# Reviewing a nanobody against an Immunity protein 35 domain-containing protein

A serine flanked by threonine and isoleucine lay at the heart of the site, on a strand of the target, an Immunity protein 35 domain-containing protein from Burkholderiales. The binder was a 114-residue nanobody. All structures and binding outcomes here were computed, and none was measured.

Target sequence: MTTQHTADEAVQAYLRRLEQAMDNFGSALPVNANRPPHQLAITSIDEHDFGWVYFYDSAEYVKTGDFLHSLAGNAPVIVDRTTCKLYSCGTAHPVEYYVEEFRKGVRRPL

Starting nanobody, numbered sequentially rather than by an antibody scheme: QVQLQESGGGLVQAGGSLRLSCAASGSVSSNNRMGWYRQAPGKQREFVAISLVWEDLDAGSVKGRFTISRDNAKNTVYLQMNSLEPEDTAVYYCNVTVGRTRYWGQGTQVTVSA

Here is the predicted structure of the unmutated complex.
């Protein structure tokens, strides 16, 4: 059984990979050359019987509330308590919709 | 439902110290980001210090002078403010994030006299 500490570490590792992907894409564009590196921070964690739902956002959006710093399509991450596999939620529906899809086995792991 | 209660503001001379407190009630735990923001008259609200789930962040303008800390048993976040200067005069607001929702306190006034 996965502990929250192990789940936290798994999500942090995932967020660091997202940061690198975003920085590589953003720094290649001239308009983005002077942007600060992206930093993602866990902002809230909901515990469920199946595991956890992790919410995150950019550190700049957390600091400023400026939508320009908000991630387009930042999807919460579900962690399965039994396998420690991570599942991305979408952004088009409330998080409860994606939790239900996860419970039904419809979503694929990241 | 989340409620935040701030305290500890007041009048202090430059060079002095204050400690702000913000107690959270309702569905708040160590799993929820809490932070301090401030707004001076005629200026936009700015972040001061944030206790994230895994790390703390502070504004460069207050680095080394202000320290955020947290007592999870009391669901309370603190802001220790040292070496205060007149430009630190502002209303200080506490904030918490639960899920995607941000909750704000009513604010506490800090006034630093020369």
């Amino acid at each position: 059984m996965t502990t929250q500490h192990t789940a936290d570490e798994a999500v942090q590792a995932y967020l660091r990979r997202l940061e690198q992907a975003m920085d590589n894409f953003g720094s290649a564009l001239p308009v983005n050359a002077n942007r600060p590196p992206h930093q993602l921070a866990i902002t809230s964690i909901d515990e469920h019987d199946f595991g956890w739902v992790y919410f995150y956002d950019s550190a700049e959006y957390v600091k400023t509330g400026d939508f320009l710093h908000s991630l387009a399509g930042n999807a919460p991450v579900i962690v399965d308590r039994t396998t420690c596999k991570l599942y991305s939620c979408g952004t088009a529906h409330p998080v409860e919709y994606y939790v239900e899809e996860f419970r039904k086995g419809v979503r694929r792991p990241l | 439902q989340v409620q935040l209660q701030e305290s500890g503001g007041g009048l202090v001379q430059a060079g002095g110290s204050l400690r702000l407190s913000c107690a959270a009630s309702g569905s708040v735990s160590s799993n929820n980001r809490m932070g301090w923001y401030r707004q001076a008259p005629g200026k936009q609200r700015e972040f001061v210090a944030i206790s994230l789930v895994w790390e703390d962040l502070d504004a460069g303008s207050v680095k080394g002078r202000f320290t955020i800390s947290r007592d999870n048993a009391k669901n309370t976040v603190y802001l220790q403010m040292n070496s205060l200067e007149p430009e630190d005069t502002a209303v200080y607001y506490c904030n918490v994030t639960v899920g995607r929702t941000r909750y704000w306190g009513q604010g506490t006034q800090v006034t630093v006299s020369a």

The binder's N31, N32 and R33 in CDR1, along with G99 in CDR3, hydrogen-bonded to the target strand from T43 to I45. CDR2 reached the target's A41 and I42 and the helical D8 and Q12, while framework residues Y37 and F47 met target V62 and K63. Each mutant was built on, and compared with, the best design so far, called the incumbent.

## N to H at position 31, T to I at position 97, R to G at position 100

Predicted binding strength for this mutant seemed far lower than for the incumbent. The binder's N31 had hydrogen-bonded to target Q4 and paired backbones with I45. In CDR3, T97 had rested on target T43, and R100 had lain against target F55 and P76 while bonding to the N74 backbone. No reliable pose emerged. Glycine could not have supplied the arginine's packing, but the loss could not be assigned to any one mutation.

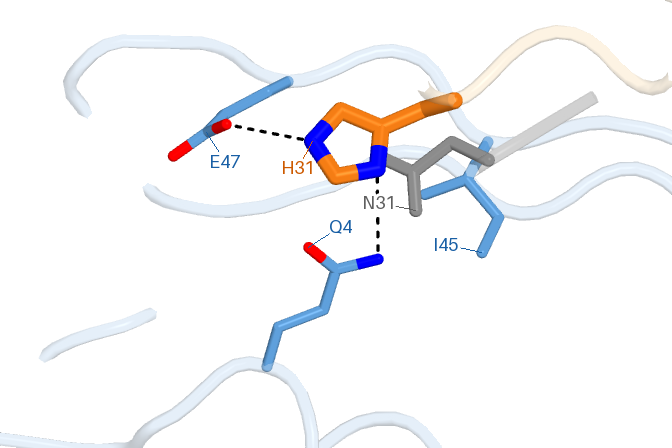
N to H at position 31, with the old side chain gray, the new one orange, and target Q4, I45 and E47 blue. Only one of the repeated predictions is pictured each time, with dashes for its possible hydrogen bonds; the text goes by what most predictions agree on, which may be fewer bonds.

## N to R at position 31

Computed against the incumbent, this mutation came out negative for binding. The arginine in CDR1 kept the hydrogen bonds to target Q4 and I45, and added packing on Q4 and a salt bridge with D8. These contacts did not explain the decline, and an added charge pair proved no guarantee of improvement.

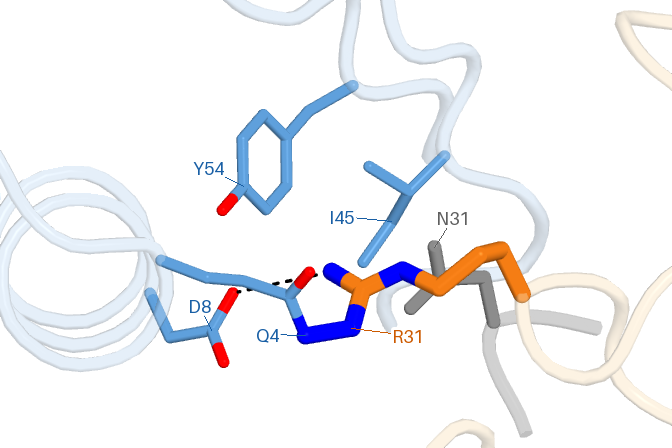
N to R at position 31, with target Q4, D8, I45 and Y54.

## L to F at position 52, G to F at position 99, R to K at position 102

This combination tended to worsen modelled binding greatly. The binder's L52 in CDR2 had touched target A41. In CDR3, the G99 backbone had bonded to target S44, and R102 had leaned on target Y61 and bonded to its backbone. The mutant could not be placed with confidence. The new rings may have crowded the strand, though no mutation was isolated.

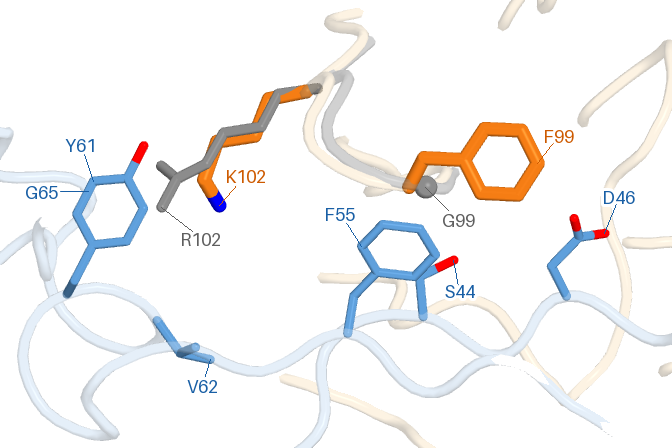
G to F at position 99 and R to K at position 102, with target S44, D46, F55, Y61, V62 and G65.

## G to L at position 99

With leucine here, the binder was expected to hold the target far less avidly. The glycine's backbone bond to target S44 gave way to an uncertain pose. A branched, nonpolar side chain may have been hard to fit so close to the target's polar S44 and acidic D46.

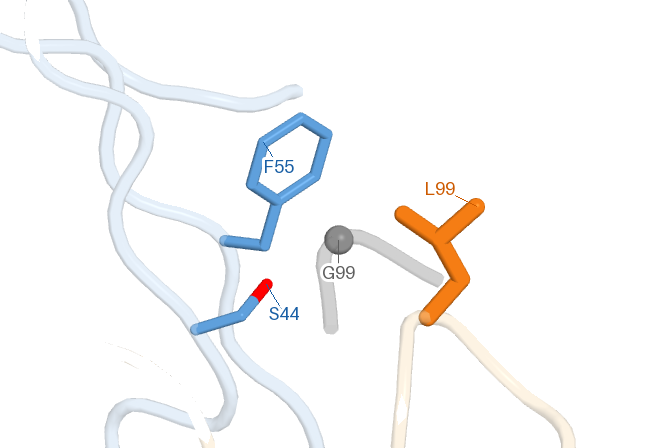
G to L at position 99, with target S44 and F55.

## N to D at position 31

Against the incumbent, this mutation was predicted to leave a much poorer binder. Asparagine had engaged target Q4 and I45, whereas the mutant had no dependable pose. Aspartate has nearly the same shape but trades a hydrogen-bond donor for a negative charge. The missing donor, or repulsion from target D8, may have been responsible.

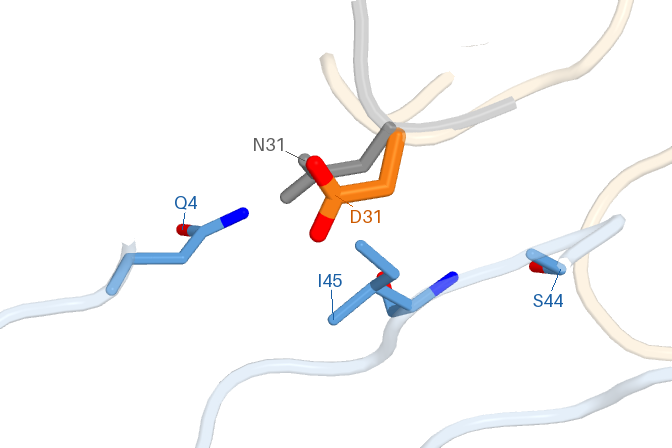
N to D at position 31, with the mutant laid onto the earlier design's pose beside target Q4, S44 and I45.

## R to K at position 33

This CDR1 mutation made predicted binding little different. Lysine kept the backbone pairing and packing with target T43 but lost the arginine's contact with target V62. That contact was apparently dispensable, provided a long, positive side chain and the backbone bond remained. The incumbent retained R33.

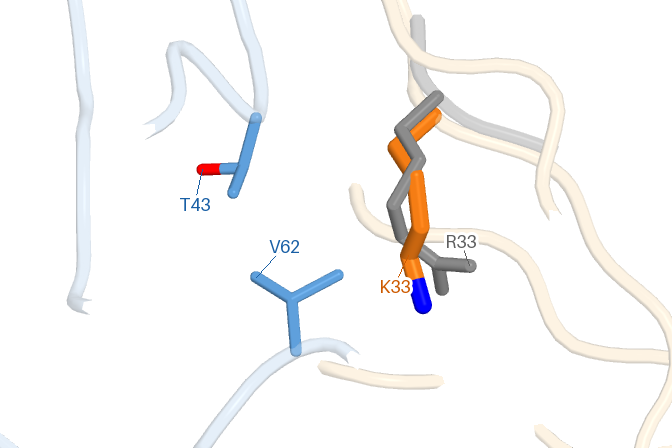
R to K at position 33, with target T43 and V62.

## G to P at position 99

Modelled binding strength for the proline mutant seemed far below the incumbent's. No trustworthy pose replaced the one in which glycine had bonded to target S44. Proline lacks a backbone amide hydrogen and restricts how a loop can turn, and either property could have disrupted that bond.

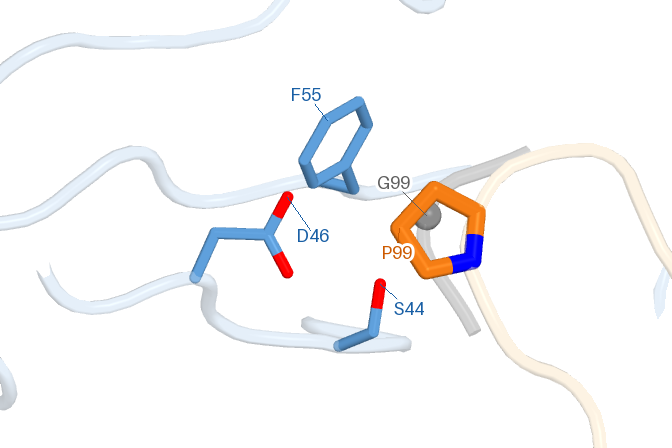
G to P at position 99, with target S44, D46 and F55.

## W to L at position 54

The computed outcome against the incumbent was positive for binding. Tryptophan in CDR2 had rested on the target's helical D8 and Q12. Leucine kept those contacts and also reached target I42, suggesting that a smaller aliphatic side chain fitted better between helix and strand. L54 was carried forward.

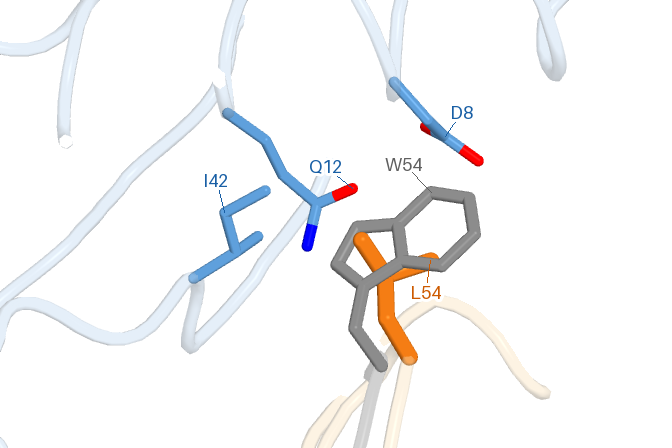
W to L at position 54, with target D8, Q12 and I42.

## L to V at position 52

Shortening this CDR2 side chain tended to worsen predicted binding severely. Leucine had only grazed target A41 in the incumbent, yet the mutant yielded no convincing pose. So faint a contact did not account for the loss. Valine branches next to the backbone and may have altered the loop's shape.

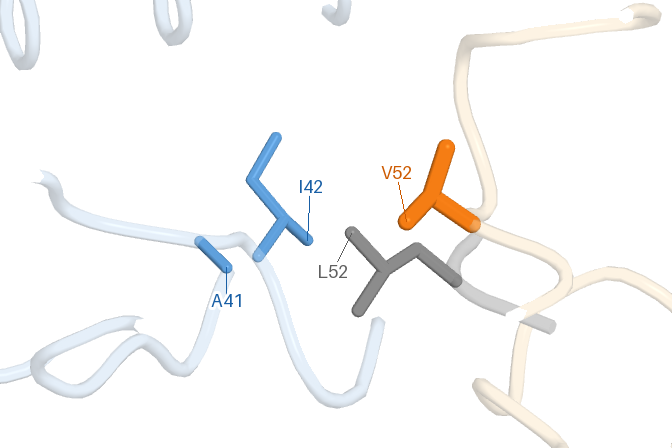
L to V at position 52, with target A41 and I42.

## V to P at position 53

With this CDR2 proline, the prediction was that the binder might well hold the target more avidly. Valine had touched target I42, T43 and I45, and proline added S44 as the pose shifted. The binder's L57 gained packing on target A59 and V62, while its N32 lost the bond to S44. Binder R33 left V62 and swapped its backbone pairing with T43 for another hydrogen bond to that backbone. Proline may have stiffened the loop in a useful shape, and P53 was carried forward.

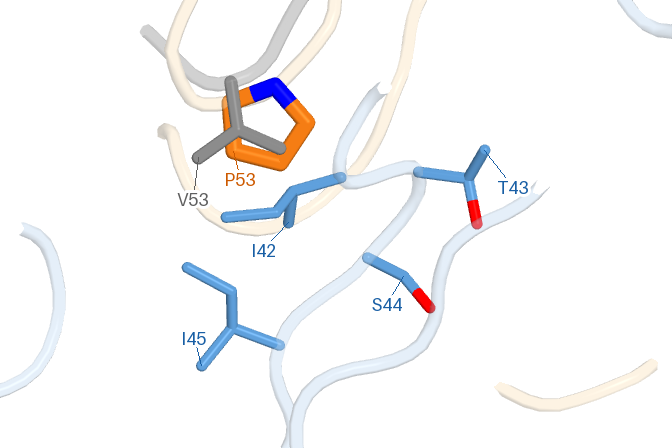
V to P at position 53, with target I42, T43, S44 and I45.

## T to I at position 97

Against the incumbent, this CDR3 mutation was predicted to leave a far poorer binder. By now the threonine had no consistent contact with the target, and isoleucine made none either. Elsewhere, binder R33 lost its bond to the target T43 backbone. The damage therefore looked indirect, perhaps because the threonine hydroxyl had helped organize the neighbouring loops.

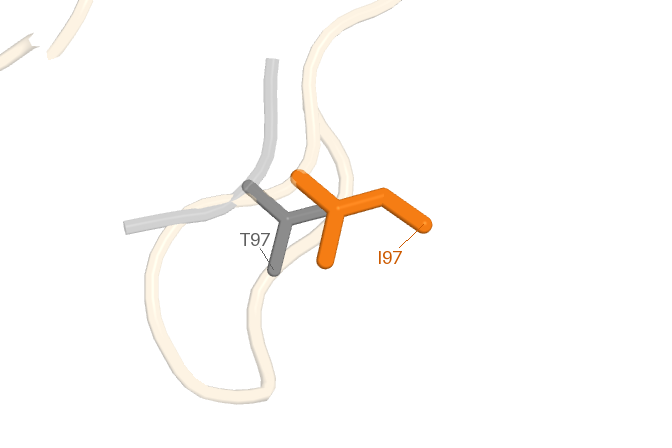
T to I at position 97, with no target residue near enough to be drawn.

## P to W at position 53, E to L at position 55, L to V at position 57

These CDR2 mutations made modelled binding much weaker. Tryptophan kept the proline's contacts with target I42 and I45 but lost T43 and S44. Position 55 let go of target A41, and position 57 of A59, V62 and K63. In the shifted pose, binder L54 also left target D8, although N32 and R33 recovered their starting contacts. Thinner packing across CDR2 was a plausible cause, with no single mutation isolated.

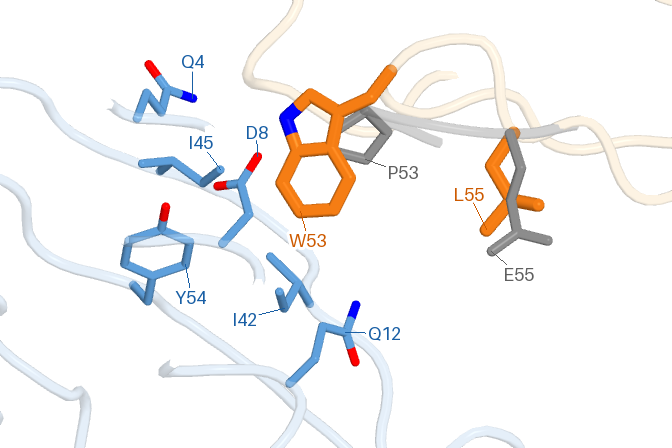
P to W at position 53 and E to L at position 55, with the old binder laid onto the new pose beside target Q4, D8, Q12, I42, I45 and Y54.

## N to H at position 31, R to K at position 33, L to Q at position 54

Predicted binding strength seemed much lower than for the incumbent. Histidine preserved the contacts with target Q4 and I45, and lysine paired backbones with T43 and touched V62. Glutamine replaced the leucine's packing on target D8, Q12 and I42 with a hydrogen bond to D8.

The pose moved, restoring hydrogen bonds from binder N32, Y37 and G99 but costing P53 and L57 some packing. The extra polar contacts apparently could not make up for lost nonpolar fit, though the mutations' effects could not be separated.

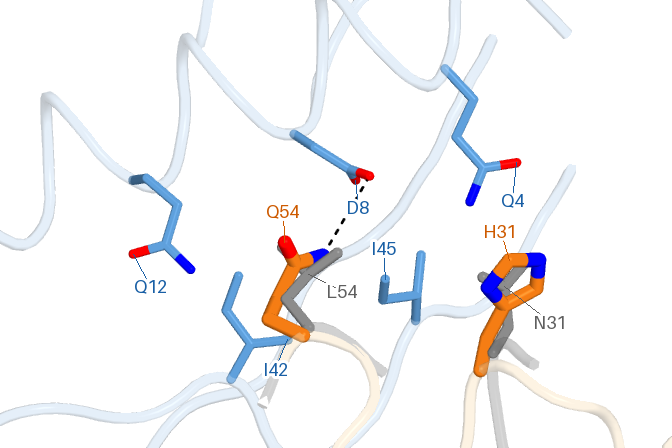
N to H at position 31 and L to Q at position 54, with target Q4, D8, Q12, I42 and I45.

## N to R at position 31, revisited

Computed against an incumbent now carrying P53 and L54, this mutation was strongly negative for binding. Arginine still touched target I45 but lost the asparagine's hydrogen bonds to Q4 and the I45 backbone. As the pose shifted, binder R33 lost its bond to target T43, and binder L57 left V62. Having failed in both backgrounds, arginine was probably too long for this position.

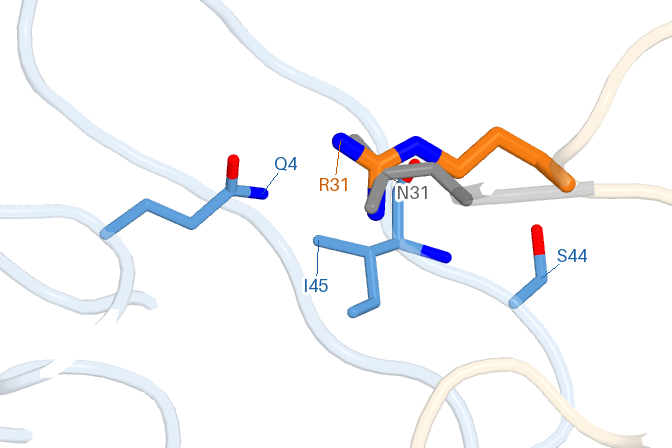
N to R at position 31, with target Q4, S44 and I45.

## G to R at position 99

This CDR3 mutation tended to leave predicted binding alone. Glycine had no persistent target contact in the incumbent, while arginine lay against target D46 and formed a salt bridge with it. The cost of ordering and desolvating a long, charged side chain may have cancelled the gain. The incumbent stayed unchanged.

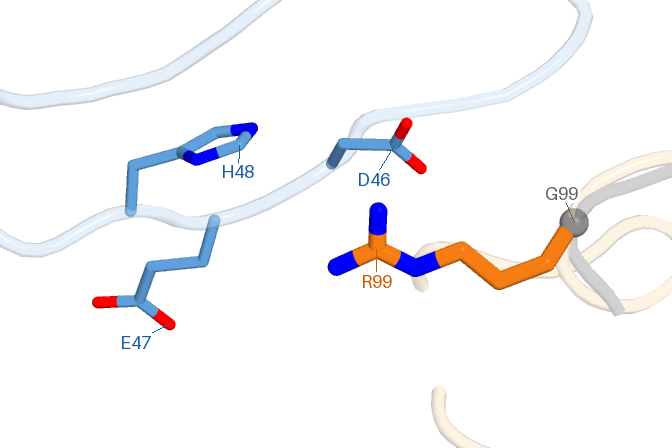
G to R at position 99, with target D46, E47 and H48.

## I to L at position 50, L to Y at position 52, G to R at position 99

With these mutations, the binder was expected to hold the target more avidly. In CDR2, isoleucine had only brushed target V62, whereas leucine settled against V62 and K63. Tyrosine packed against target A41, replacing glancing contacts with A41, I42 and T43. In CDR3, arginine bonded through its backbone to target S44, lay against D46 and F55, and formed salt bridges with D46 and E96.

The pose shifted, and binder N32 and R33 regained their starting contacts while P53 lost target S44 and I45. Since R99 alone had been neutral, the CDR2 mutations seemed to contribute, either directly or by positioning the arginine. All three were carried forward.

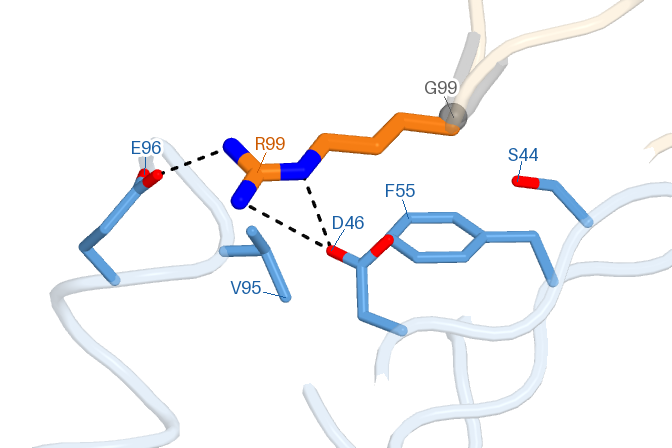
G to R at position 99, with the old binder laid onto the new pose beside target S44, D46, F55, V95 and E96.

## The resulting design

That last mutant was the best overall, differing from the start by L50, Y52, P53, L54 and R99. Its predicted binding was far better than the starting nanobody's, and its interface was modelled with confidence.

Final sequence: QVQLQESGGGLVQAGGSLRLSCAASGSVSSNNRMGWYRQAPGKQREFVALSYPLEDLDAGSVKGRFTISRDNAKNTVYLQMNSLEPEDTAVYYCNVTVRRTRYWGQGTQVTVSA

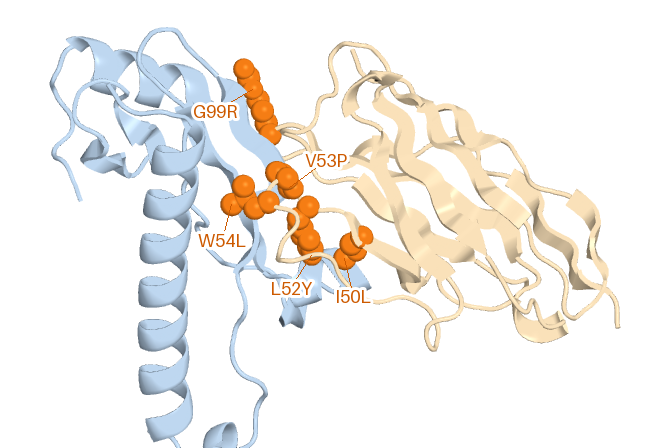
The whole final complex, with the target pale blue, the binder pale orange and the side chains that differ from the start as orange spheres.

## What this target wanted

The predictions favored a binder that hydrogen-bonded along the target strand from T43 to I45, through binder positions 31, 32, 33 and 99. Position 31 did best with a small, neutral amide, while position 33 accepted arginine or lysine.

Beside the strand, they favored close packing from CDR2, with proline at 53 and leucine at 54 each supported by a single mutation. Leucine at 50, tyrosine at 52 and an arginine at 99 facing target D46 and E96 helped as a group. Binder Y37, F47 and R102 held the target's V62 and K63 patch, and R100 covered F55 and P76, but none of these was tested alone.

The predictions argued against arginine or aspartate at 31, valine at 52, isoleucine at 97, and leucine or proline at 99. They also disfavored combinations that gave up CDR2 packing, even when new hydrogen bonds formed in its place.